User: The target is a thioredoxin-like protein from Sistotremastrum.

Target sequence: MFLRFHKTLPNISIFHNSKSPVSQRAVEILKAAKAGPYKGKPLEFDLEIITDQPPTPTQFQTILSYTSKPLSSLLASAHPSASSEPTPLSEEALHEAVTKNKESLKWPVVVDWYNGRAVVGEAEGVKSVILEELRKERDGEKYTSPMDPVAVSWLIPALHYPHLLQSHLSSSK

Starting binder: EKTIEELEQELRDTKEEFAALVAEYRSLRYANGLDAPPNEEELAVLREIVRAYRIMQVLPWKIQRAKAEERAQ

Modelled complex:
Amino acid sequence: MFLRFHKTLPNISIFHNSKSPVSQRAVEILKAAKAGPYKGKPLEFDLEIITDQPPTPTQFQTILSYTSKPLSSLLASAHPSASSEPTPLSEEALHEAVTKNKESLKWPVVVDWYNGRAVVGEAEGVKSVILEELRKERDGEKYTSPMDPVAVSWLIPALHYPHLLQSHLSSSK
Amino acid sequence: EKTIEELEQELRDTKEEFAALVAEYRSLRYANGLDAPPNEEELAVLREIVRAYRIMQVLPWKIQRAKAEERAQ
């Protein structure tokens, strides 16, 4: 074996609103951590700054599975269609609403895609939810990567049935 | 910054790793016994499977975005 394919760096995206001070502070926190050192040593990860573009509906679904929170957790408290009885939106409807009015989303949205972690609407959570967990892994501290409900509910059972696993992988293409 | 070709190679490599990890997990489960609770080795392999699965879900998004940006020029 001459290559180690499972050593892909963590991949962090920030969905950044250029008009939001909270979002700008989150960007600054991530840039400072990437420039390093972070608590004495380099912290290695890929960083993608996505400015003024929301997650796609599929990305929203993945983000919600990481946080284990309802779709309403992605909505800004000052949403223009606000009523005393808001109806939960689908991920598609949320994407459409944010496309029409960017301020509908609770910016920023910060995601560690490969480790299954996300932070919504705050800057300081980037340190505790994302960066501190990466540091623990770097330093060899006791660390348990979270498993989202989707992976637990279908992936583990499918590992015992090759045709079922193949069907799931093919349909996601 | 990675090229589209490098991202596609990473995706192919991750698919191969995923398949190898699944085969290893199945072998460990049969050796341990399907009724026995998972041991530490099985759990370690399972974590690697989940990580590879996430890469396989996310990399296609990045590849499609990179291709779309190239065509928009």

Advisor: All structures and binding effects here are computed predictions, not laboratory measurements.

User: Can D13W+Y25V+R26W+E48N be regarded as beneficial for binding?

Advisor: No, it is predicted to be inconsequential, so the starting design remains the running best. Binder Trp26 loses arginine's hydrogen bond to the backbone of target Leu159 but rests against Leu159, His160 and Pro162, perhaps an even trade. The binder's smaller Val25 still reaches that leucine.

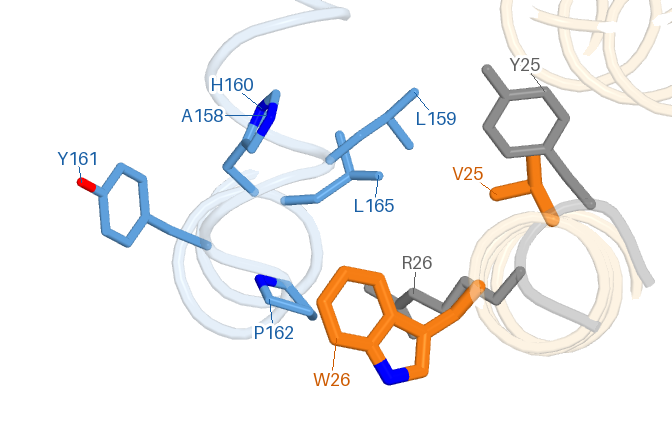
R26W and Y25V near target Leu159, His160 and Pro162, with old side chains gray, new ones orange and target residues blue. Here and below, any dashes link polar atoms that lie close in one sampled model; only those that persist from model to model count as bonds in the text.

User: What does D13E+L46Q+V50I+Y53G do to affinity?

Advisor: Nothing meaningful; predicted affinity holds steady. Binder Gly53 gives up target Trp154, and binder Gln46 only grazes target Met147. Binder Ile50 may compensate by reaching target Ala151 and Val152.

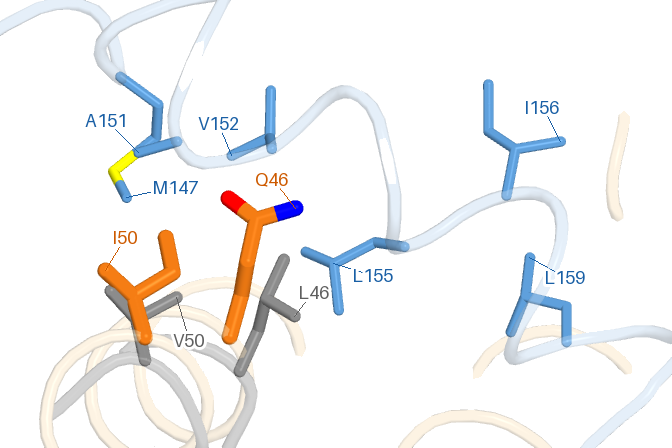
V50I and L46Q near target Met147, Ala151 and Val152.

User: Should E10S+R54Q+V58F+R65H bind worse than the running best?

Advisor: Yes, far worse, with no reliable binding arrangement predicted. Binder Arg54 and Val58 normally share target Tyr114, while binder Arg65 lies against target Ile50. Disturbing that stretch may be responsible, though no single change is isolated.

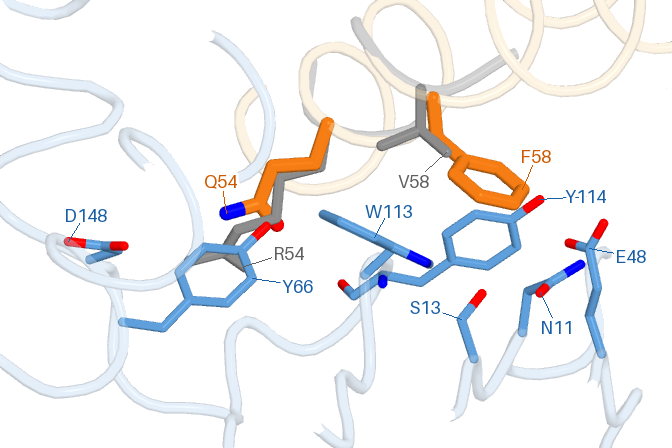
R54Q and V58F near target Tyr66, Trp113 and Tyr114.

User: Which direction does affinity move with K15P+L34V+R47H+I55T?

Advisor: Sharply downward, in the prediction. The contacts hardly explain it: binder Thr55 retains target Tyr114, and binder His47 gains target Tyr143. Proline may instead disrupt the binder's first helix.

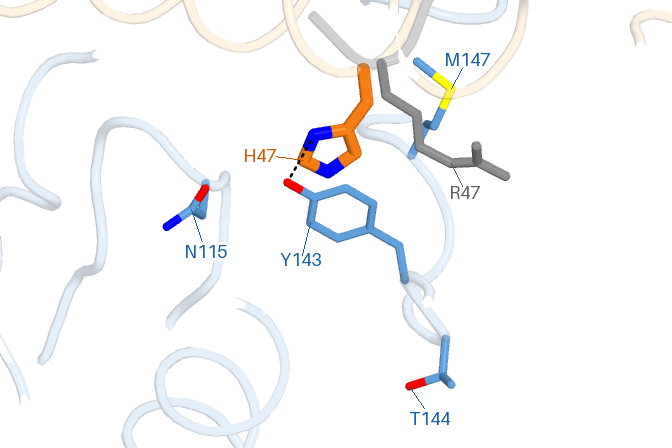
R47H near target Tyr143, Thr144 and Met147.

User: Is D13Y+F18M+R54L+V58N beneficial?

Advisor: No, it is predicted to be strongly detrimental. Binder Leu54 loses target Gly116, and binder Met18 loses target Leu165. Binder Asn58 hydrogen-bonds to target Tyr66 and the Trp113 backbone, but that may not repay the cost of pulling a polar group out of water.

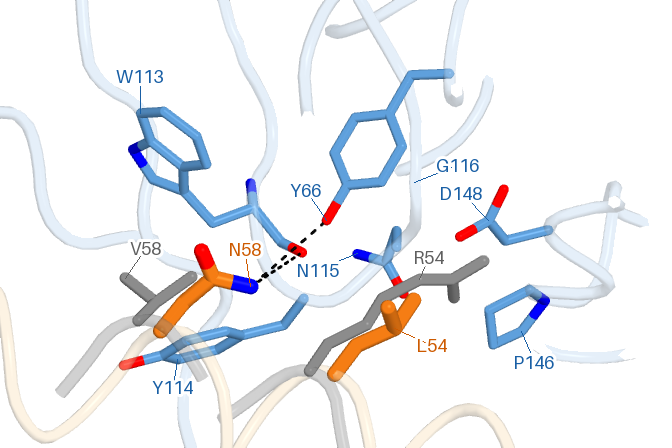
R54L and V58N near target Tyr66, Trp113 and Gly116.

User: What does F18V+V22A+E48M+K62L do to affinity?

Advisor: Nothing meaningful is predicted. The binder's smaller Val18 and Ala22 loosen contact with target Leu165, suggesting that this patch tolerates trimming. Binder Leu62, like the lysine before it, only brushes target Asn11 and Glu48.

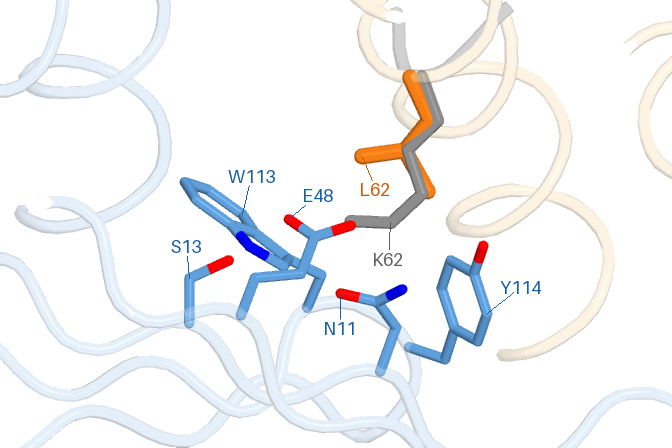
K62L near target Asn11, Glu48 and Tyr114.

User: Should D13M+Q57T+V58L+R65A bind worse than the running best?

Advisor: Yes, it is expected to bind worse. Binder Ala65 no longer reaches target Ile50. Binder Leu58 keeps valine's partners, but neighbouring Trp61 loses target Gln59 and Trp113, possibly displaced by the larger leucine.

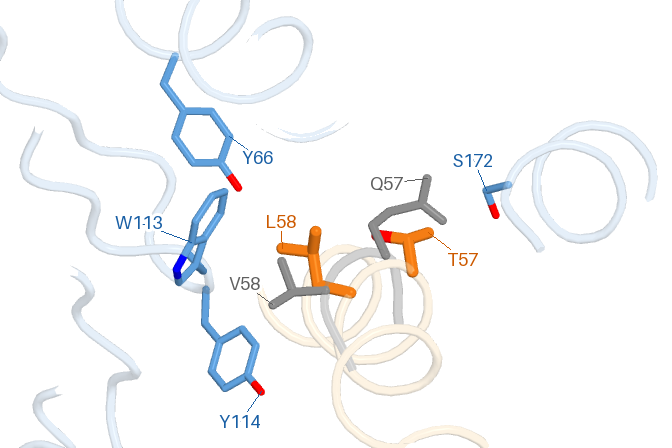
V58L and Q57T near target Trp113, Tyr114 and Ser172.

User: Which way does affinity move with R26Q+R47L+Y53I+R54Y?

Advisor: Steeply downward, with no dependable complex predicted. The step replaces binder Arg26, Tyr53 and Arg54, whose target partners include Leu159, Trp154 and Tyr114 respectively, so the damage could arise at several sites.

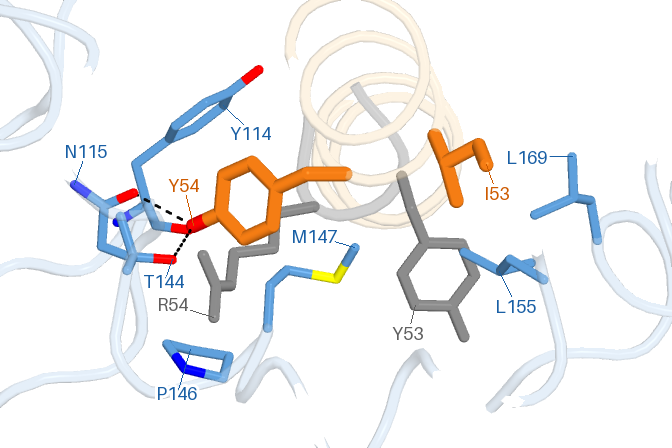
R54Y and Y53I near target Tyr114, Asn115 and Leu155.

User: Can K15R+L46T+K62Q+R65H be considered beneficial?

Advisor: No, it is modelled as detrimental. Binder Gln62 gains hydrogen bonds to target Asn11 and Tyr114, but binder His65 loses target Ile50. Losing arginine's long reach may outweigh the new bonds.

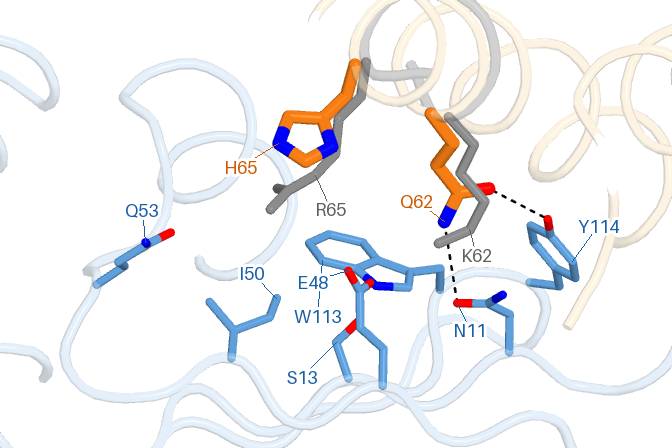
K62Q and R65H near target Asn11, Ile50 and Tyr114.

User: What does E17S+Y25S+Q57S+W61R do to affinity?

Advisor: It greatly lowers predicted affinity, leaving the binder's placement uncertain. Binder Trp61 ordinarily spans target Thr58, Gln59, Thr62 and Trp113. A flexible, charged arginine probably replaces that broad ring poorly, although the serines may contribute.

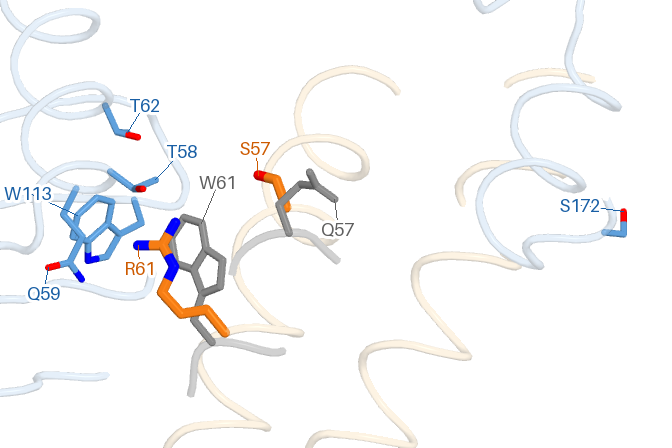
W61R and Q57S near target Thr58, Gln59, Thr62 and Trp113.

User: Should E17N+Y25F+S27R+I55M bind worse than the running best?

Advisor: No, it is predicted to bind better and becomes the running best. The binder's flexible Met55 keeps target Tyr114 and adds Asn11, while binder Phe25 keeps target Leu159. Binder Arg51 trades a hydrogen bond to the target's Thr8 backbone for one to Asn115 and a salt bridge with Glu137. These gains may help, but no change earns sole credit.

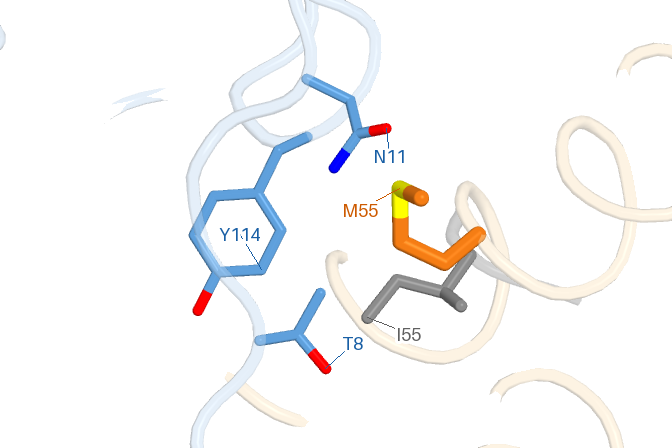
I55M near target Thr8, Asn11 and Tyr114.

User: From that design, which direction does affinity move with E24L+R26E+R51H+K62E?

Advisor: Far downward, with no trustworthy fit predicted. In the running best, binder Arg51 and Lys62 pair with target Glu137 and Glu48 respectively. Mostly neutral histidine would weaken the first pair, and glutamate would turn the second repulsive.

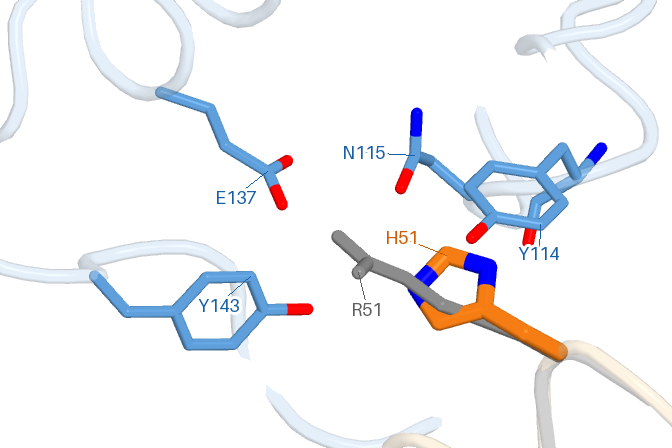
R51H, overlaid on the earlier design's pose, near target Asn115 and Glu137.

User: Is R51W+M55F+V58S+R65V beneficial?

Advisor: No, it is predicted to be severely detrimental, and the binder cannot be placed reliably. Replacing binder Arg51 and Arg65 removes the charges that pair with target Glu137 and Glu48 in the running best. The new rings might also crowd target Tyr114.

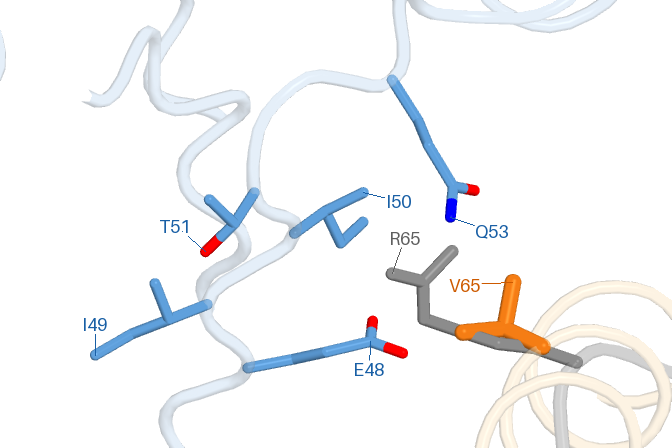
R65V, overlaid on the earlier design's pose, near target Glu48 and Ile50.

User: What does L34F+V50L+R51V+R65W do to affinity?

Advisor: It lowers computed affinity sharply. Binder Phe34 settles against target His160, and binder Leu50 adds target Met147 and Leu155. However, salt bridges to target Glu137, Glu48 and Asp148 disappear, and extra hydrophobic contact apparently cannot compensate.

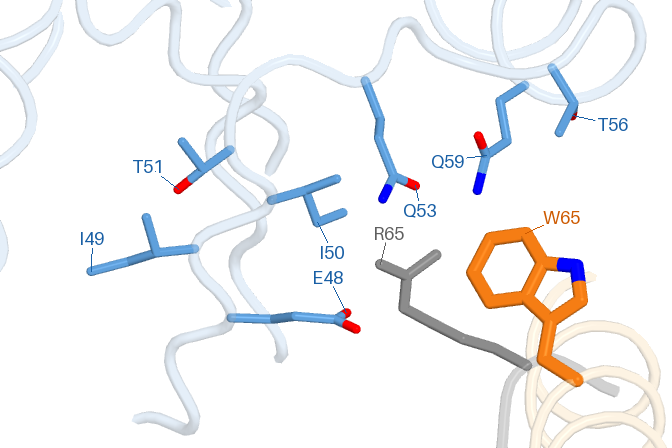
R65W near target Glu48, Ile50, Thr56 and Gln59.

User: Should K2Q+L21E+V22I+Q57A bind worse than the running best?

Advisor: Yes, weaker binding is predicted. Binder Gln2 loses the salt bridge to target Asp46, binder Glu21 gives up leucine's hydrophobic contact with target Phe5, and binder Ala57 loses the hydrogen bond to target Thr62. Any of these could matter.

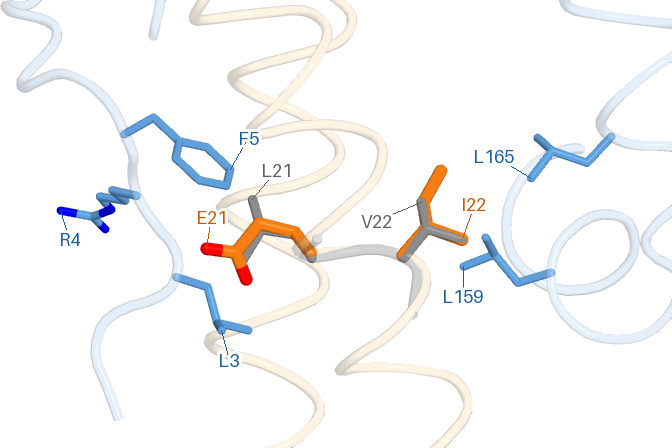
V22I and L21E near target Leu3, Phe5 and Leu159.

User: Which way does affinity move with D13N+L34I+Q57K+K62R?

Advisor: Upward in the prediction, making this the running best. Binder Arg62 keeps the hydrogen bond to target Asn11, and its broad charged tip pairs with target Asp46 as well as Glu48. Binder Lys57 retains the bond to target Thr62 and adds contact with Lys173, while binder Ile34 nestles against target His160. The benefit may be shared.

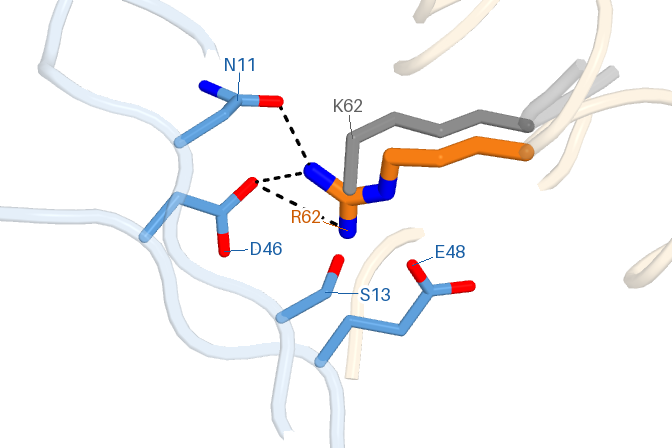
K62R near target Asn11, Asp46 and Glu48.

User: On that design, is F18E+P38M+R51I+R54V beneficial?

Advisor: No, it is predicted to be highly detrimental, with no convincing bound arrangement. Binder Arg51 normally pairs with target Glu137, and binder Arg54 bonds to the backbone of target Tyr114 and Asn115. Short hydrophobic side chains can do neither, a plausible cause.

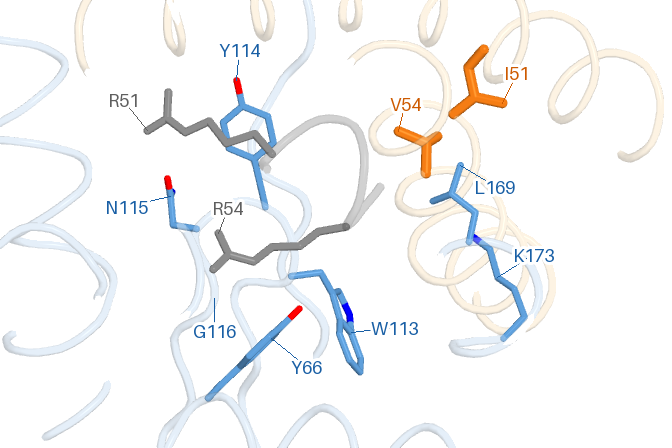
R54V and R51I, overlaid on the earlier design's pose, near target Trp113, Tyr114 and Asn115.

User: What does F18V+V22Y+R54M+K57Y do to affinity?

Advisor: It lowers predicted affinity. Binder Met54 still touches target Trp113 but lacks arginine's bonds to the target backbone, while binder Tyr57 and Val18 make no lasting contact. Hydrophobic bulk seems an incomplete substitute for the lost hydrogen bonds.

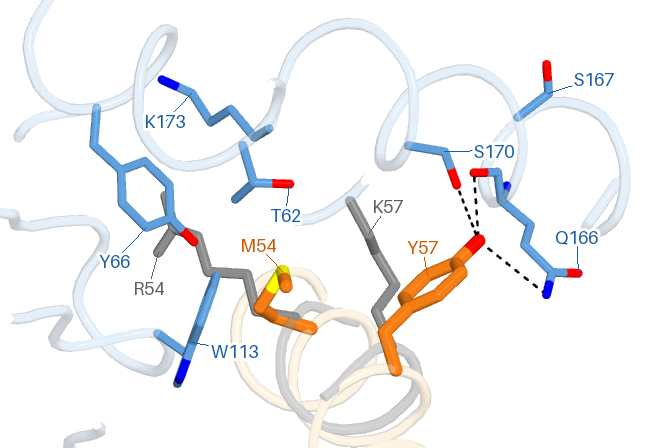
R54M and K57Y near target Thr62, Trp113 and Lys173.

User: Which design is best overall?

Advisor: The one carrying E17N+Y25F+S27R+I55M and D13N+L34I+Q57K+K62R. It is predicted to bind better than the start, with a confidently modelled interface.

Final binder: EKTIEELEQELRNTKENFAALVAEFRRLRYANGIDAPPNEEELAVLREIVRAYRMMKVLPWRIQRAKAEERAQ

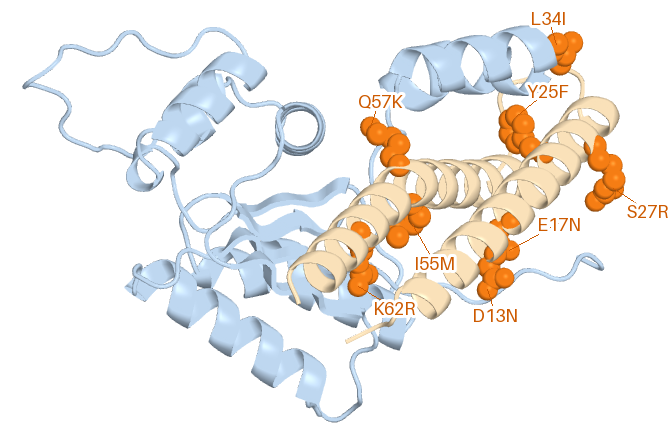
The final complex, with the target pale blue, the binder pale orange and side chains differing from the start as orange spheres.

User: What does this target want from a binder?

Advisor: The predictions favor long, positively charged side chains on the binder's second helix: Arg51 for target Glu137, Arg54 for the target backbone at Tyr114 and Asn115, Arg62 for target Asp46 and Glu48, and Arg65 for target Glu48 and Ile50. Between them, they favor a flexible Met55, compact Val58 and aromatic Trp61 around target Trp113 and Tyr114.

The binder's first helix supplies hydrophobic contact through Phe18, Val22 and Phe25 to target Leu159, Leu165 and Leu169, a patch that appears more tolerant of smaller side chains.

The predictions disfavor replacing binder Arg51, Arg54, Val58 or Arg65, since every step doing so fares worse. Single steps also caution against losing binder Trp61, putting proline in the first helix, or placing glutamate opposite the target's acidic or hydrophobic residues. Because the changes come in groups, each preference remains an inference.